# Questions on a nanobody against methylenetetrahydrofolate reductase

The target is methylenetetrahydrofolate reductase from SAR202 cluster bacterium Io17-Chloro-G9, possibly one domain of it: MDEGADFLVSQLFYDNTDFFKFLDRAEKAGINVPIIPGILPILSTGQIRRFTALCGAKLPAQLDQQLEKYADDDDAARELGVEYASRQVRELWDHGVPGVHFYVLNRSYSVSKILQNLALPGH

The starting binder is a nanobody: QVQLVESGGGLVQAGGSLRLSCGASGTFFINIRTGWYRQASGKQRELVASISRVGSTEYADSVKGRFTISRDNAKNTVYLQMNSLKPEDTAVYYCKAGIYSRGYIRSYWGQGTQVTVSS

Here is the predicted structure of the unmutated complex.
């Protein structure tokens, strides 16, 4: 079984321009395997703030402000997360992205750490 | 399939200006970075300028201050404004684009447009 990287999953992002910047770095590095964007739907305000602090991803200010309104309402935060991720994915699909990888919270922590360890070298 | 179409070349006197265009046609792709390269007779092809989808630019030292690369996202077109042209700028100019489509990054080249600067 070949366990080498047959494809790459990007780091998490909440602004699609960060995916475009990742593509620029991958193009300069000569990456020739498929590249798949990695998406984590927001489940609650507290959870996403903790996760982004751990992995260094940035929340856009408008999104963070919306999440603050639902700090005590996890159901509303989750619905905002679904709507937000849906817009991200629609834009990417309109540009011909073949699919997305959705991180799953309970098991995605270990997988996210593994993928971070395998991320592209350099900038 | 992505196709690149260059236009705007021609004959111009030294000190003049030209504007090259590189349009990308096709659907369902992300244009990551487009660059202009030139090849004078008997010389190797060299980078002149490039611009990323997010606006990051690079220029060869020989053209800094004279050439400006820009992009129009609505038209999916990249421009090279060439001012203060010198006979040494005479070359075939090629656009090259890094394109993300169907999960892969691939490079595409245009067929080239001749720029001739007379003294």
């Amino acid at each position: 079984m070949d366990e080498g990287a047959d494809f790459l999953v990007s780091q998490l992002f909440y602004d699609n321009t960060d995916f475009f910047k990742f593509l620029d770095r991958a193009e300069k590095a000569g990456i020739n395997v498929p590249i798949i964007p990695g998406i984590l739907p927001i489940l609650s305000t507290g959870q996403i703030r903790r996760f982004t602090a751990l992995c260094g991803a940035k929340l856009p200010a408008q999104l963070d402000q919306q999440l603050e309104k639902y700090a005590d309402d996890d159901d509303a935060a989750r619905e905002l997360g679904v709507e937000y991720a849906s817009r991200q994915v629609r834009e990417l699909w309109d540009h011909g992205v073949p699919g997305v990888h959705f991180y799953v919270l309970n098991r995605s922590y270990s997988v996210s750490k593994i993928l971070q360890n395998l991320a592209l070298p350099g900038h | 399939q992505v196709q690149l179409v260059e236009s705007g070349g021609g004959l111009v006197q030294a000190g003049g200006s030209l504007r090259l265009s590189c349009g990308a046609s096709g659907t369902f792709f992300i244009n990551i970075r487009t660059g202009w390269y030139r090849q004078a007779s008997g010389k190797q092809r060299e980078l002149v300028a490039s611009i990323s989808r997010v606006g990051s630019t690079e220029y060869a030292d020989s053209v800094k201050g004279r050439f400006t690369i820009s992009r129009d996202n609505a038209k999916n077109t990249v421009y090279l404004q060439m001012n203060s042209l010198k006979p040494e700028d005479t070359a075939v100019y090629y656009c090259k684009a890094g394109i993300y489509s169907r999960g892969y990054i691939r490079s595409y080249w245009g067929q080239g447009t001749q720029v001739t600067v007379s003294s």

The target site includes a helix bearing hydrophobic F20 and L23, acidic D24 and E27, and basic K21 and K28. Nearby lie helical residues W93 to H95 and loops around I35 and G96. Numbering is sequential along each chain, not an antibody scheme.

Nothing here is measured: all structures and effects are computed. Each round mutates the parent sequence, meaning the best binder so far.

## Round 1

What happens to binding when the binder carries F to R at position 28 and R to Y at position 53?

Prediction: Binding probably improves.

In CDR1, F28 only grazes the target, whereas R28 lies against target W93 and G96 and hydrogen-bonds to the W93 backbone. In CDR2, Y53 keeps the contact with target F20 and the hydrogen bond to H95, and adds packing against H95. Either mutation could outweigh the contacts lost at binder F29 and I30. Both are carried forward.

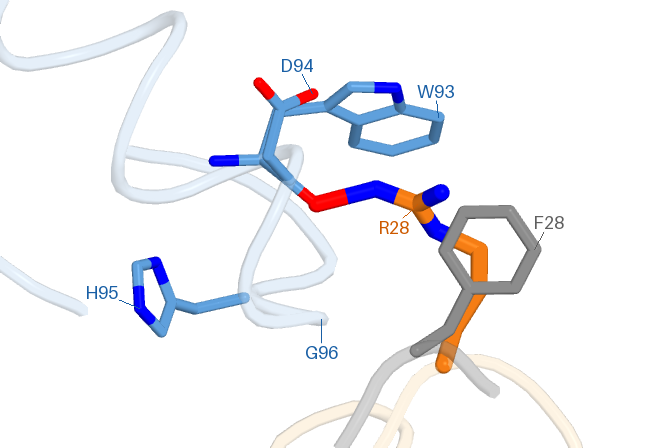
F to R at position 28 near target W93 to G96, with the old side chain gray, the new one orange and target residues blue. Throughout, dashed lines are the polar contacts of just the one model drawn; the discussion ignores those that don't recur across predictions.

## Round 2

Do V to L at position 54 and S to R at position 107 make the association less stable?

Prediction: No, stability is about the same.

L54 extends CDR2's contact from target K21 to T17 and F20. In CDR3, R107 turns a glancing contact with target E27 into a salt bridge and adds hydrogen bonds around I31. The cost of desolvating and ordering an arginine may cancel such gains. Neither mutation is kept.

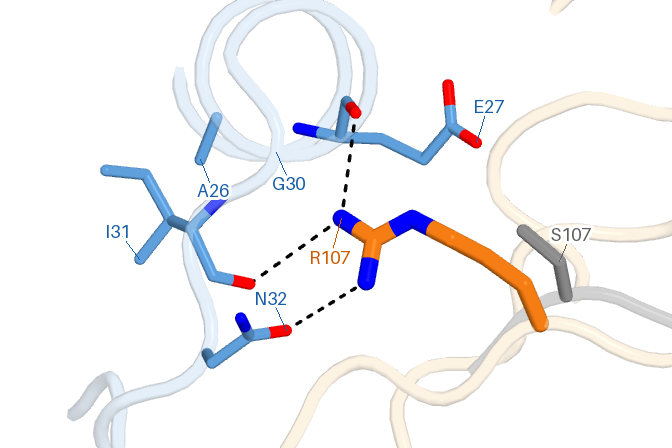
S to R at position 107 beside target E27, G30, I31 and N32.

## Round 3

Do R to H at position 28 and F to L at position 29 favour or disfavour binding?

Prediction: They do neither.

H28 gives up arginine's hold on target W93, while position 29 merely brushes target H95 before and after. The level result suggests that the W93 contact is dispensable here. The parent sequence stays.

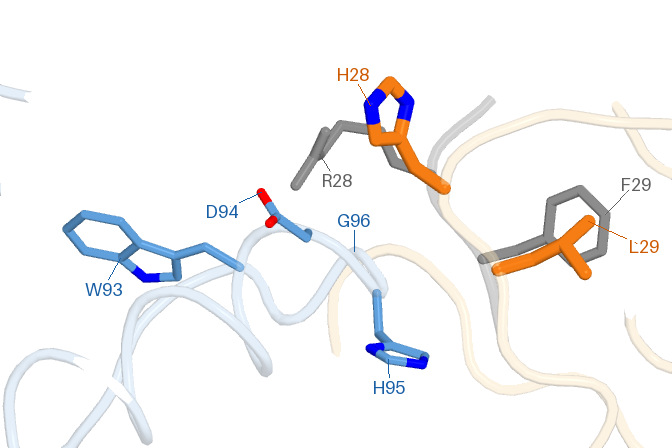
R to H at position 28 and F to L at position 29 near target W93 to G96.

## Round 4

Is the variant with I to S at position 30 and S to R at position 52 a stronger binder than the parent sequence?

Prediction: Yes, stronger.

S30 still touches target F20 and trades packing on H95 for hydrogen bonds to its backbone. In CDR2, S52 hardly reaches target D24, but R52 forms salt bridges with D24 and E27, as binder R33 loses its bridge to D24. Pairing with both acids plausibly helps despite the nearby positive charge of target K28, though neither mutation is tested alone. Both join the parent sequence.

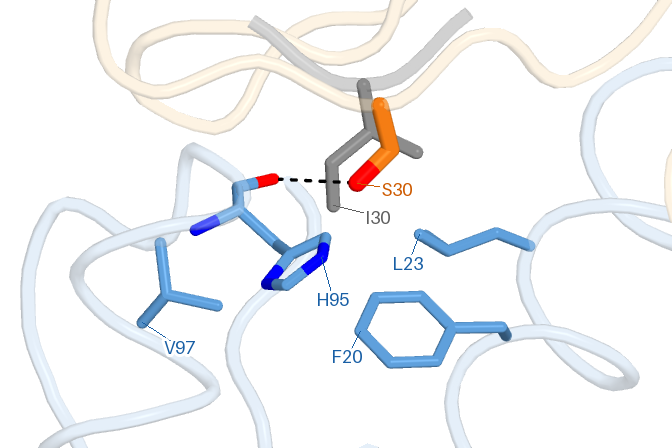
I to S at position 30 among target F20, L23, H95 and V97.

## Round 5

Could R to D at position 52, Y to S at position 100 and R to V at position 102 boost affinity?

Prediction: No, they likely reduce it sharply.

No reliable binding arrangement emerges. D52 would bring negative charge to target D24 and E27. S100 removes the CDR3 ring that rests on target F19, L23 and V97. Both look costlier than V102, since R102 bonds to target G96 through its backbone. All are discarded.

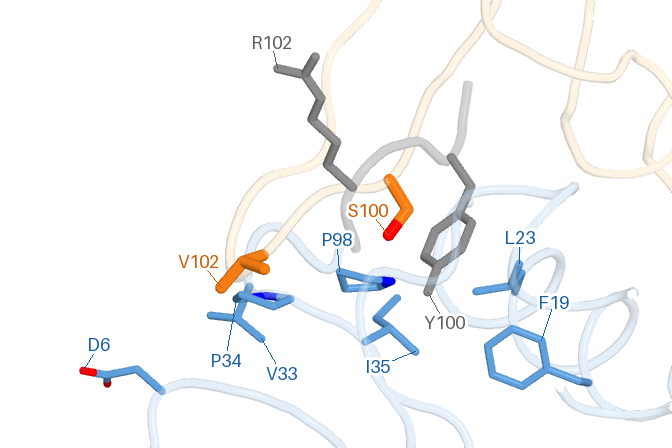
Y to S at position 100 and R to V at position 102, overlaid on the parent's pose, with target F19, L23 and I35.

## Round 6

Would the variant with R to N at position 28, R to H at position 33 and S to A at position 101 bind the target better or worse than the parent sequence?

Prediction: Much worse than the parent sequence.

N28 exchanges packing on target W93 and D94 for a backbone hydrogen bond with G96. H33 largely loses arginine's contact with target E27, and position 101 remains peripheral. Shortening both CDR1 arginines may loosen that loop, but the contacts hardly explain so large a drop. None is kept.

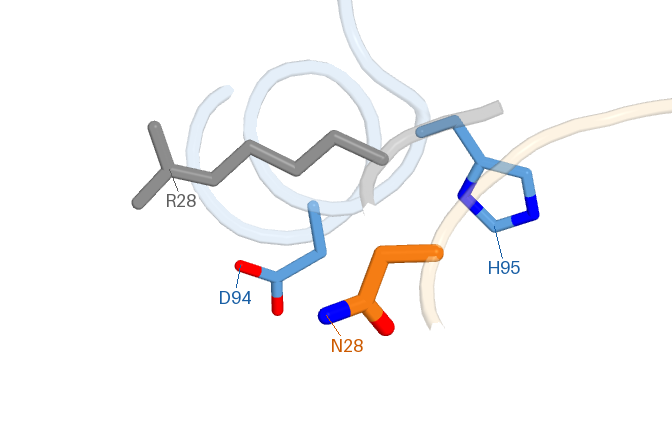
R to N at position 28 near target D94 and H95, with the old binder overlaid on the new pose.

## Round 7

What happens to binding with R to T at position 28, F to Y at position 29 and R to Y at position 102?

Prediction: Binding probably deteriorates.

T28 retains target D94 but loses W93. Y29 stays marginal, and Y102 preserves the backbone bond with target G96. These small differences leave the cause unclear, although removing two positive charges near acidic target residues may contribute. The parent sequence stands.

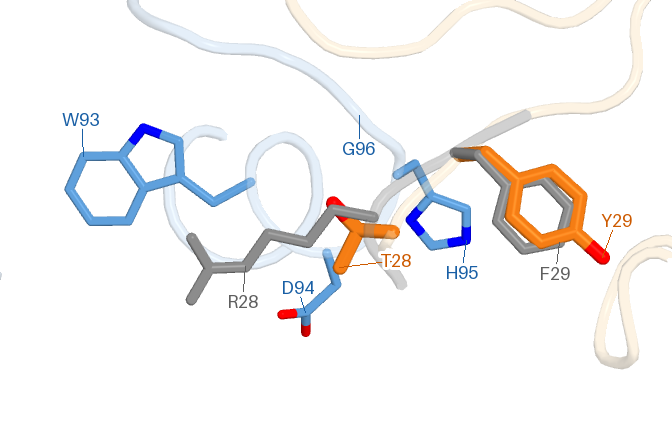
R to T at position 28 and F to Y at position 29 beside target W93 to G96.

## Round 8

Do S to N at position 30, R to P at position 33 and G to K at position 103 make the association less stable?

Prediction: Yes, far less stable.

The variant has no dependable placement. In the parent sequence, G103 pairs its backbone with target I35 and G96, where a side chain may not fit. Proline could also distort CDR1 near target E27, and N30 could disturb the bonds to target H95. All are dropped.

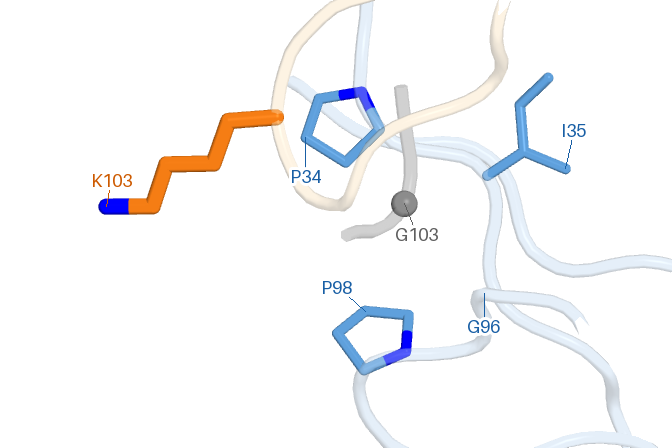
G to K at position 103, overlaid on the parent's pose, with target P34, I35, G96 and P98.

## Round 9

Do G to A at position 98 and I to Y at position 105 favour or disfavour binding?

Prediction: They strongly disfavour it.

Both mutations enlarge CDR3 residues. Binder G98 has no consistent target contact, while I105 sits against target A26, E27 and I35. The variant finds no convincing position on the target, and the old contacts do not reveal why. The parent sequence is unchanged.

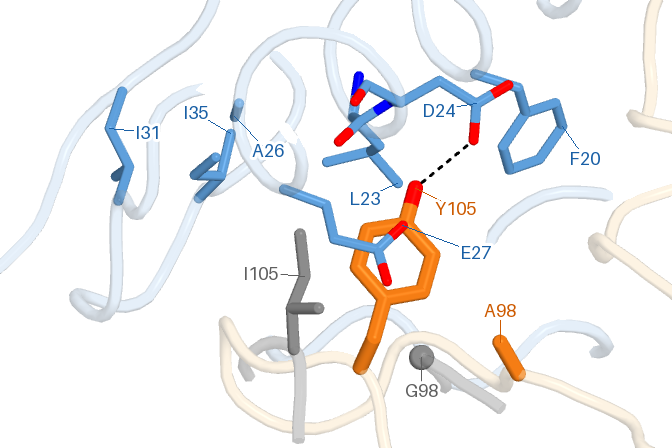
I to Y at position 105 and G to A at position 98, with target L23, A26, E27 and I35.

## Round 10

Is the variant with I to V at position 32, Y to D at position 100 and G to S at position 103 a stronger binder?

Prediction: No, far weaker.

No trustworthy complex forms in the model. V32 shortens a side chain touching target L23, D24 and E27. D100 replaces a ring with a charge at a hydrophobic patch, and S103 may upset the backbone pairing. Any could contribute, and none is retained.

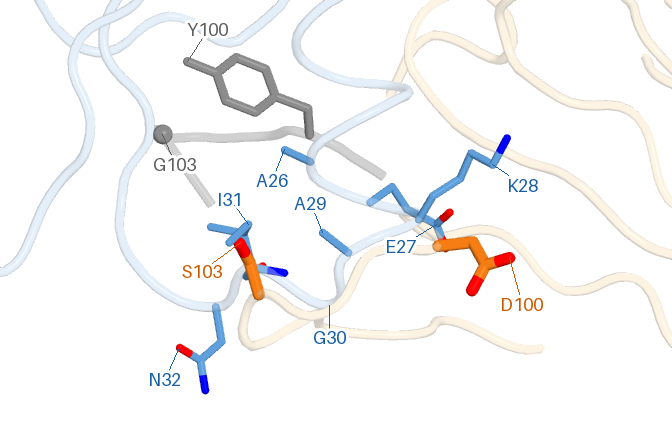
Y to D at position 100 and G to S at position 103, overlaid on the parent's pose, with target A26 to N32.

## Round 11

Could R to F at position 28, R to S at position 52 and Y to R at position 53 boost affinity?

Prediction: No, they likely reduce it greatly.

These restore three starting residues. F28 loses target W93, and S52 loses the salt bridges to target D24 and E27. R53 takes over both bridges, but binder S30, I32 and V54 each shed a packing contact. Pairing the charges is apparently not enough. The reversions are rejected.

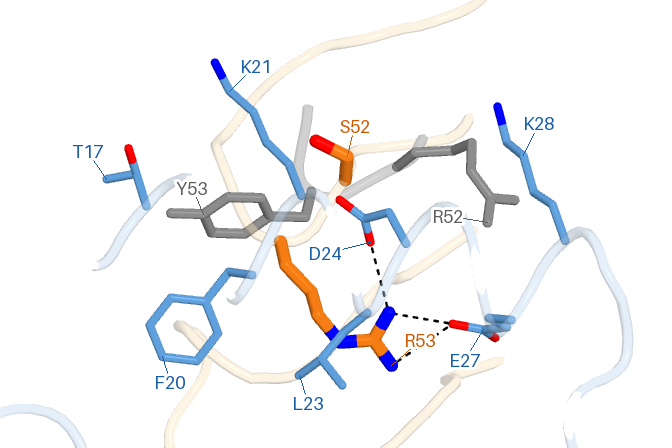
Y to R at position 53 and R to S at position 52 near target F20, D24 and E27.

## Round 12

Would the variant with V to W at position 54 and G to I at position 103 bind the target better or worse than the parent sequence?

Prediction: Far worse.

The binder cannot be placed with confidence. W54 adds bulk where valine meets target D24, and branched I103 may crowd the backbone pairing with target I35 and G96. Neither is adopted.

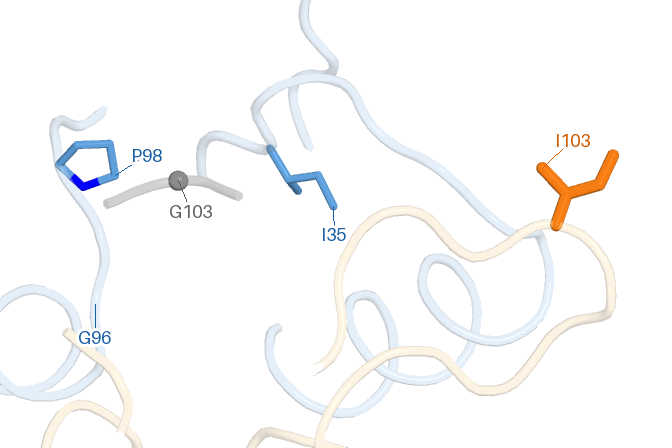
G to I at position 103, overlaid on the parent's pose, with target I35, G96 and P98.

## Round 13

What happens to binding with I to H at position 32 and G to L at position 103?

Prediction: Binding probably deteriorates severely.

Again no arrangement is credible. H32 puts a polar ring where isoleucine meets target L23. Every replacement of binder G103 so far accompanies a large loss, suggesting a need for glycine's small size or flexibility, though each comes with other mutations. Both are discarded.

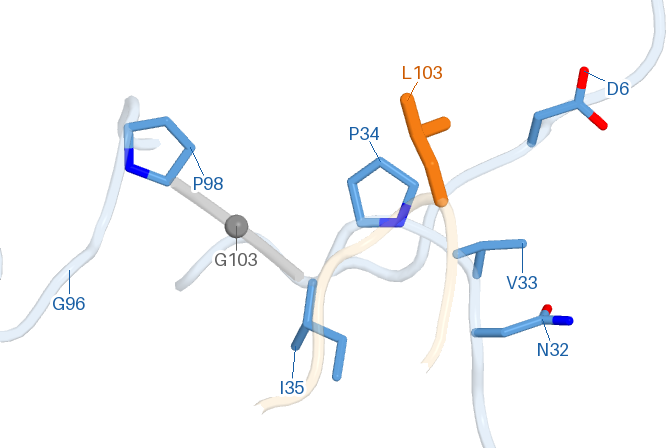
G to L at position 103, overlaid on the parent's pose, with target P34, I35, G96 and P98.

## Round 14

Do Y to F at position 100 and Y to E at position 104 make the association less stable?

Prediction: Yes, much less stable.

The model settles on no reliable complex. F100 keeps the ring but lacks the hydroxyl that presumably bonds to the target I35 backbone. E104 puts a charge where tyrosine covers nonpolar target V33 and P34. Either could matter, and the parent sequence stays.

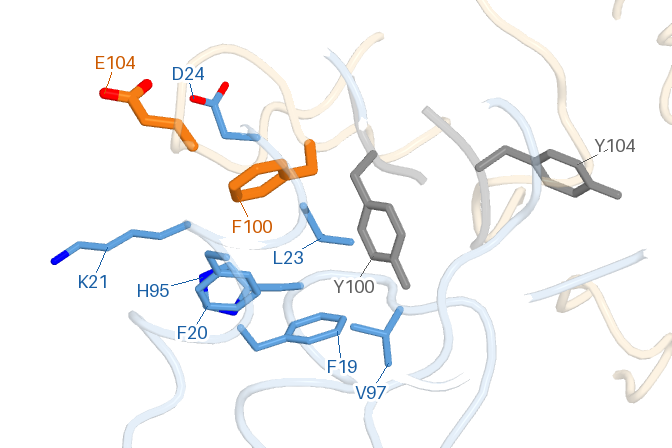
Y to F at position 100 and Y to E at position 104, with target F19, L23 and V97.

## Round 15

Do I to L at position 32 and Y to F at position 100 favour or disfavour binding?

Prediction: They heavily disfavour it.

Even these conservative mutations leave the placement uncertain. F100 is shared with round 14, which points to the missing hydroxyl, although L32 may also fit poorly against target L23. Neither is kept.

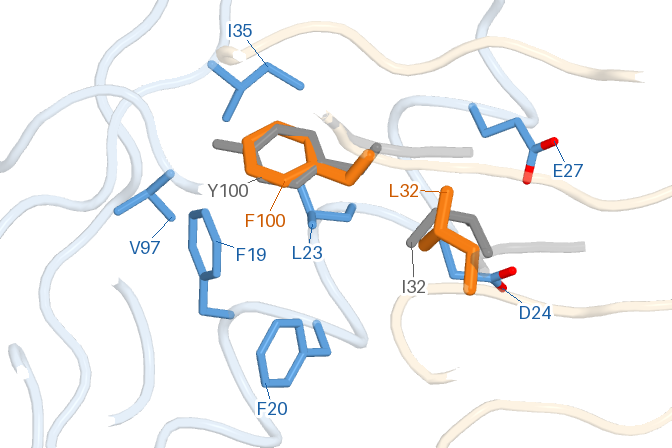
Y to F at position 100 and I to L at position 32 near target L23, E27 and I35.

## Round 16

Is the variant with S to L at position 30, G to A at position 98 and I to Y at position 105 a stronger binder?

Prediction: Yes, stronger.

L30 packs against target F20 and H95, replacing serine's hydrogen bonds. A98 reaches target E27. Y105 keeps isoleucine's packing and adds hydrogen bonds to the target backbone at L23 and E27. Binder Y53 and V54 gain backbone bonds to target D24, while R28, I32 and R33 lose some packing.

Only L30 separates this variant from round 9, so leucine makes the difference in this background, perhaps by seating CDR1 more firmly. All three mutations are carried forward.

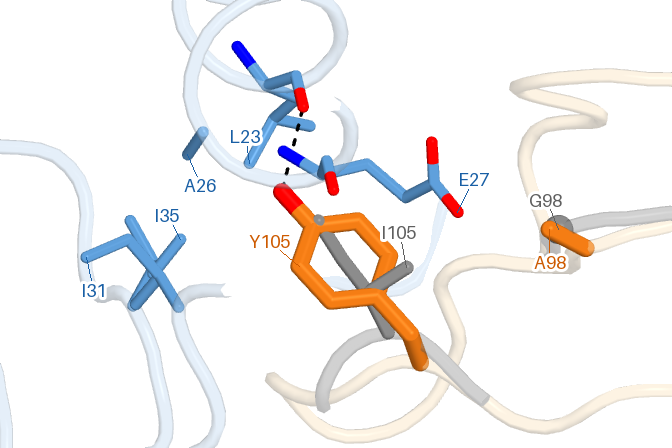
I to Y at position 105 and G to A at position 98 beside target L23, A26, E27 and I35.

## Round 17

Could L to A at position 30, Y to E at position 53 and Y to W at position 105 boost affinity?

Prediction: No, they likely reduce it drastically.

No convincing complex remains. A30 shrinks the side chain against target F20 and H95, E53 brings an acid beside target D24, and W105 exchanges a hydrogen-bonding hydroxyl for more bulk. Their effects cannot be separated, and all are dropped.

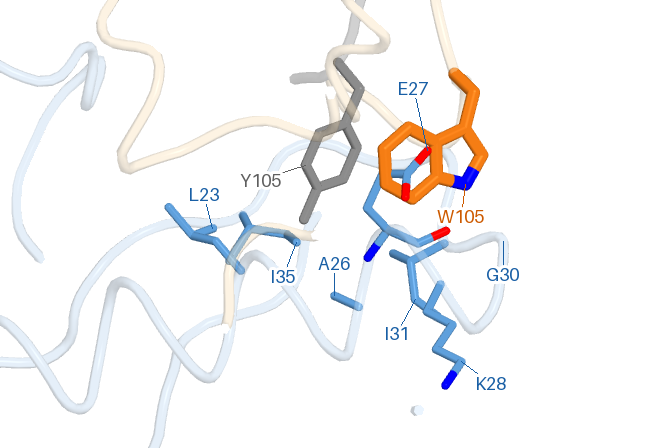
Y to W at position 105, overlaid on the parent's pose, with target L23, A26, E27 and I35.

## What does this target want from a binder?

The best design comes from round 16, with a confidently modelled interface and far better predicted binding than the start: QVQLVESGGGLVQAGGSLRLSCGASGTRFLNIRTGWYRQASGKQRELVASIRYVGSTEYADSVKGRFTISRDNAKNTVYLQMNSLKPEDTAVYYCKAAIYSRGYYRSYWGQGTQVTVSS

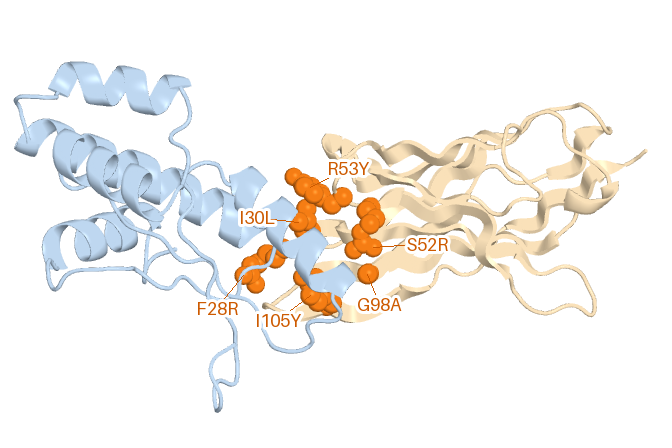
The final complex, with the target pale blue, the binder pale orange and side chains that differ from the start as orange spheres.

The predictions favour hydrophobic cover for target F20 and L23, supplied by binder L30, I32, Y53 and Y100. They favour positive charge facing target D24 and E27, with R52 bridging both and R33 bridging E27.

In CDR3, they favour tyrosine at position 100 and glycine at 103, which hydrogen-bond to the target backbone at I35 and, for glycine, G96. Binder A98 and Y105 suit the surface around target E27 when L30 is present, but not with S30. Binder R28 reaches target W93 but appears more replaceable.

The predictions argue against acids at binder positions 52 and 53, replacing Y100 or G103, and assuming that extra contacts mean tighter binding. Because mutations come in groups, most of these single-position preferences remain inferences.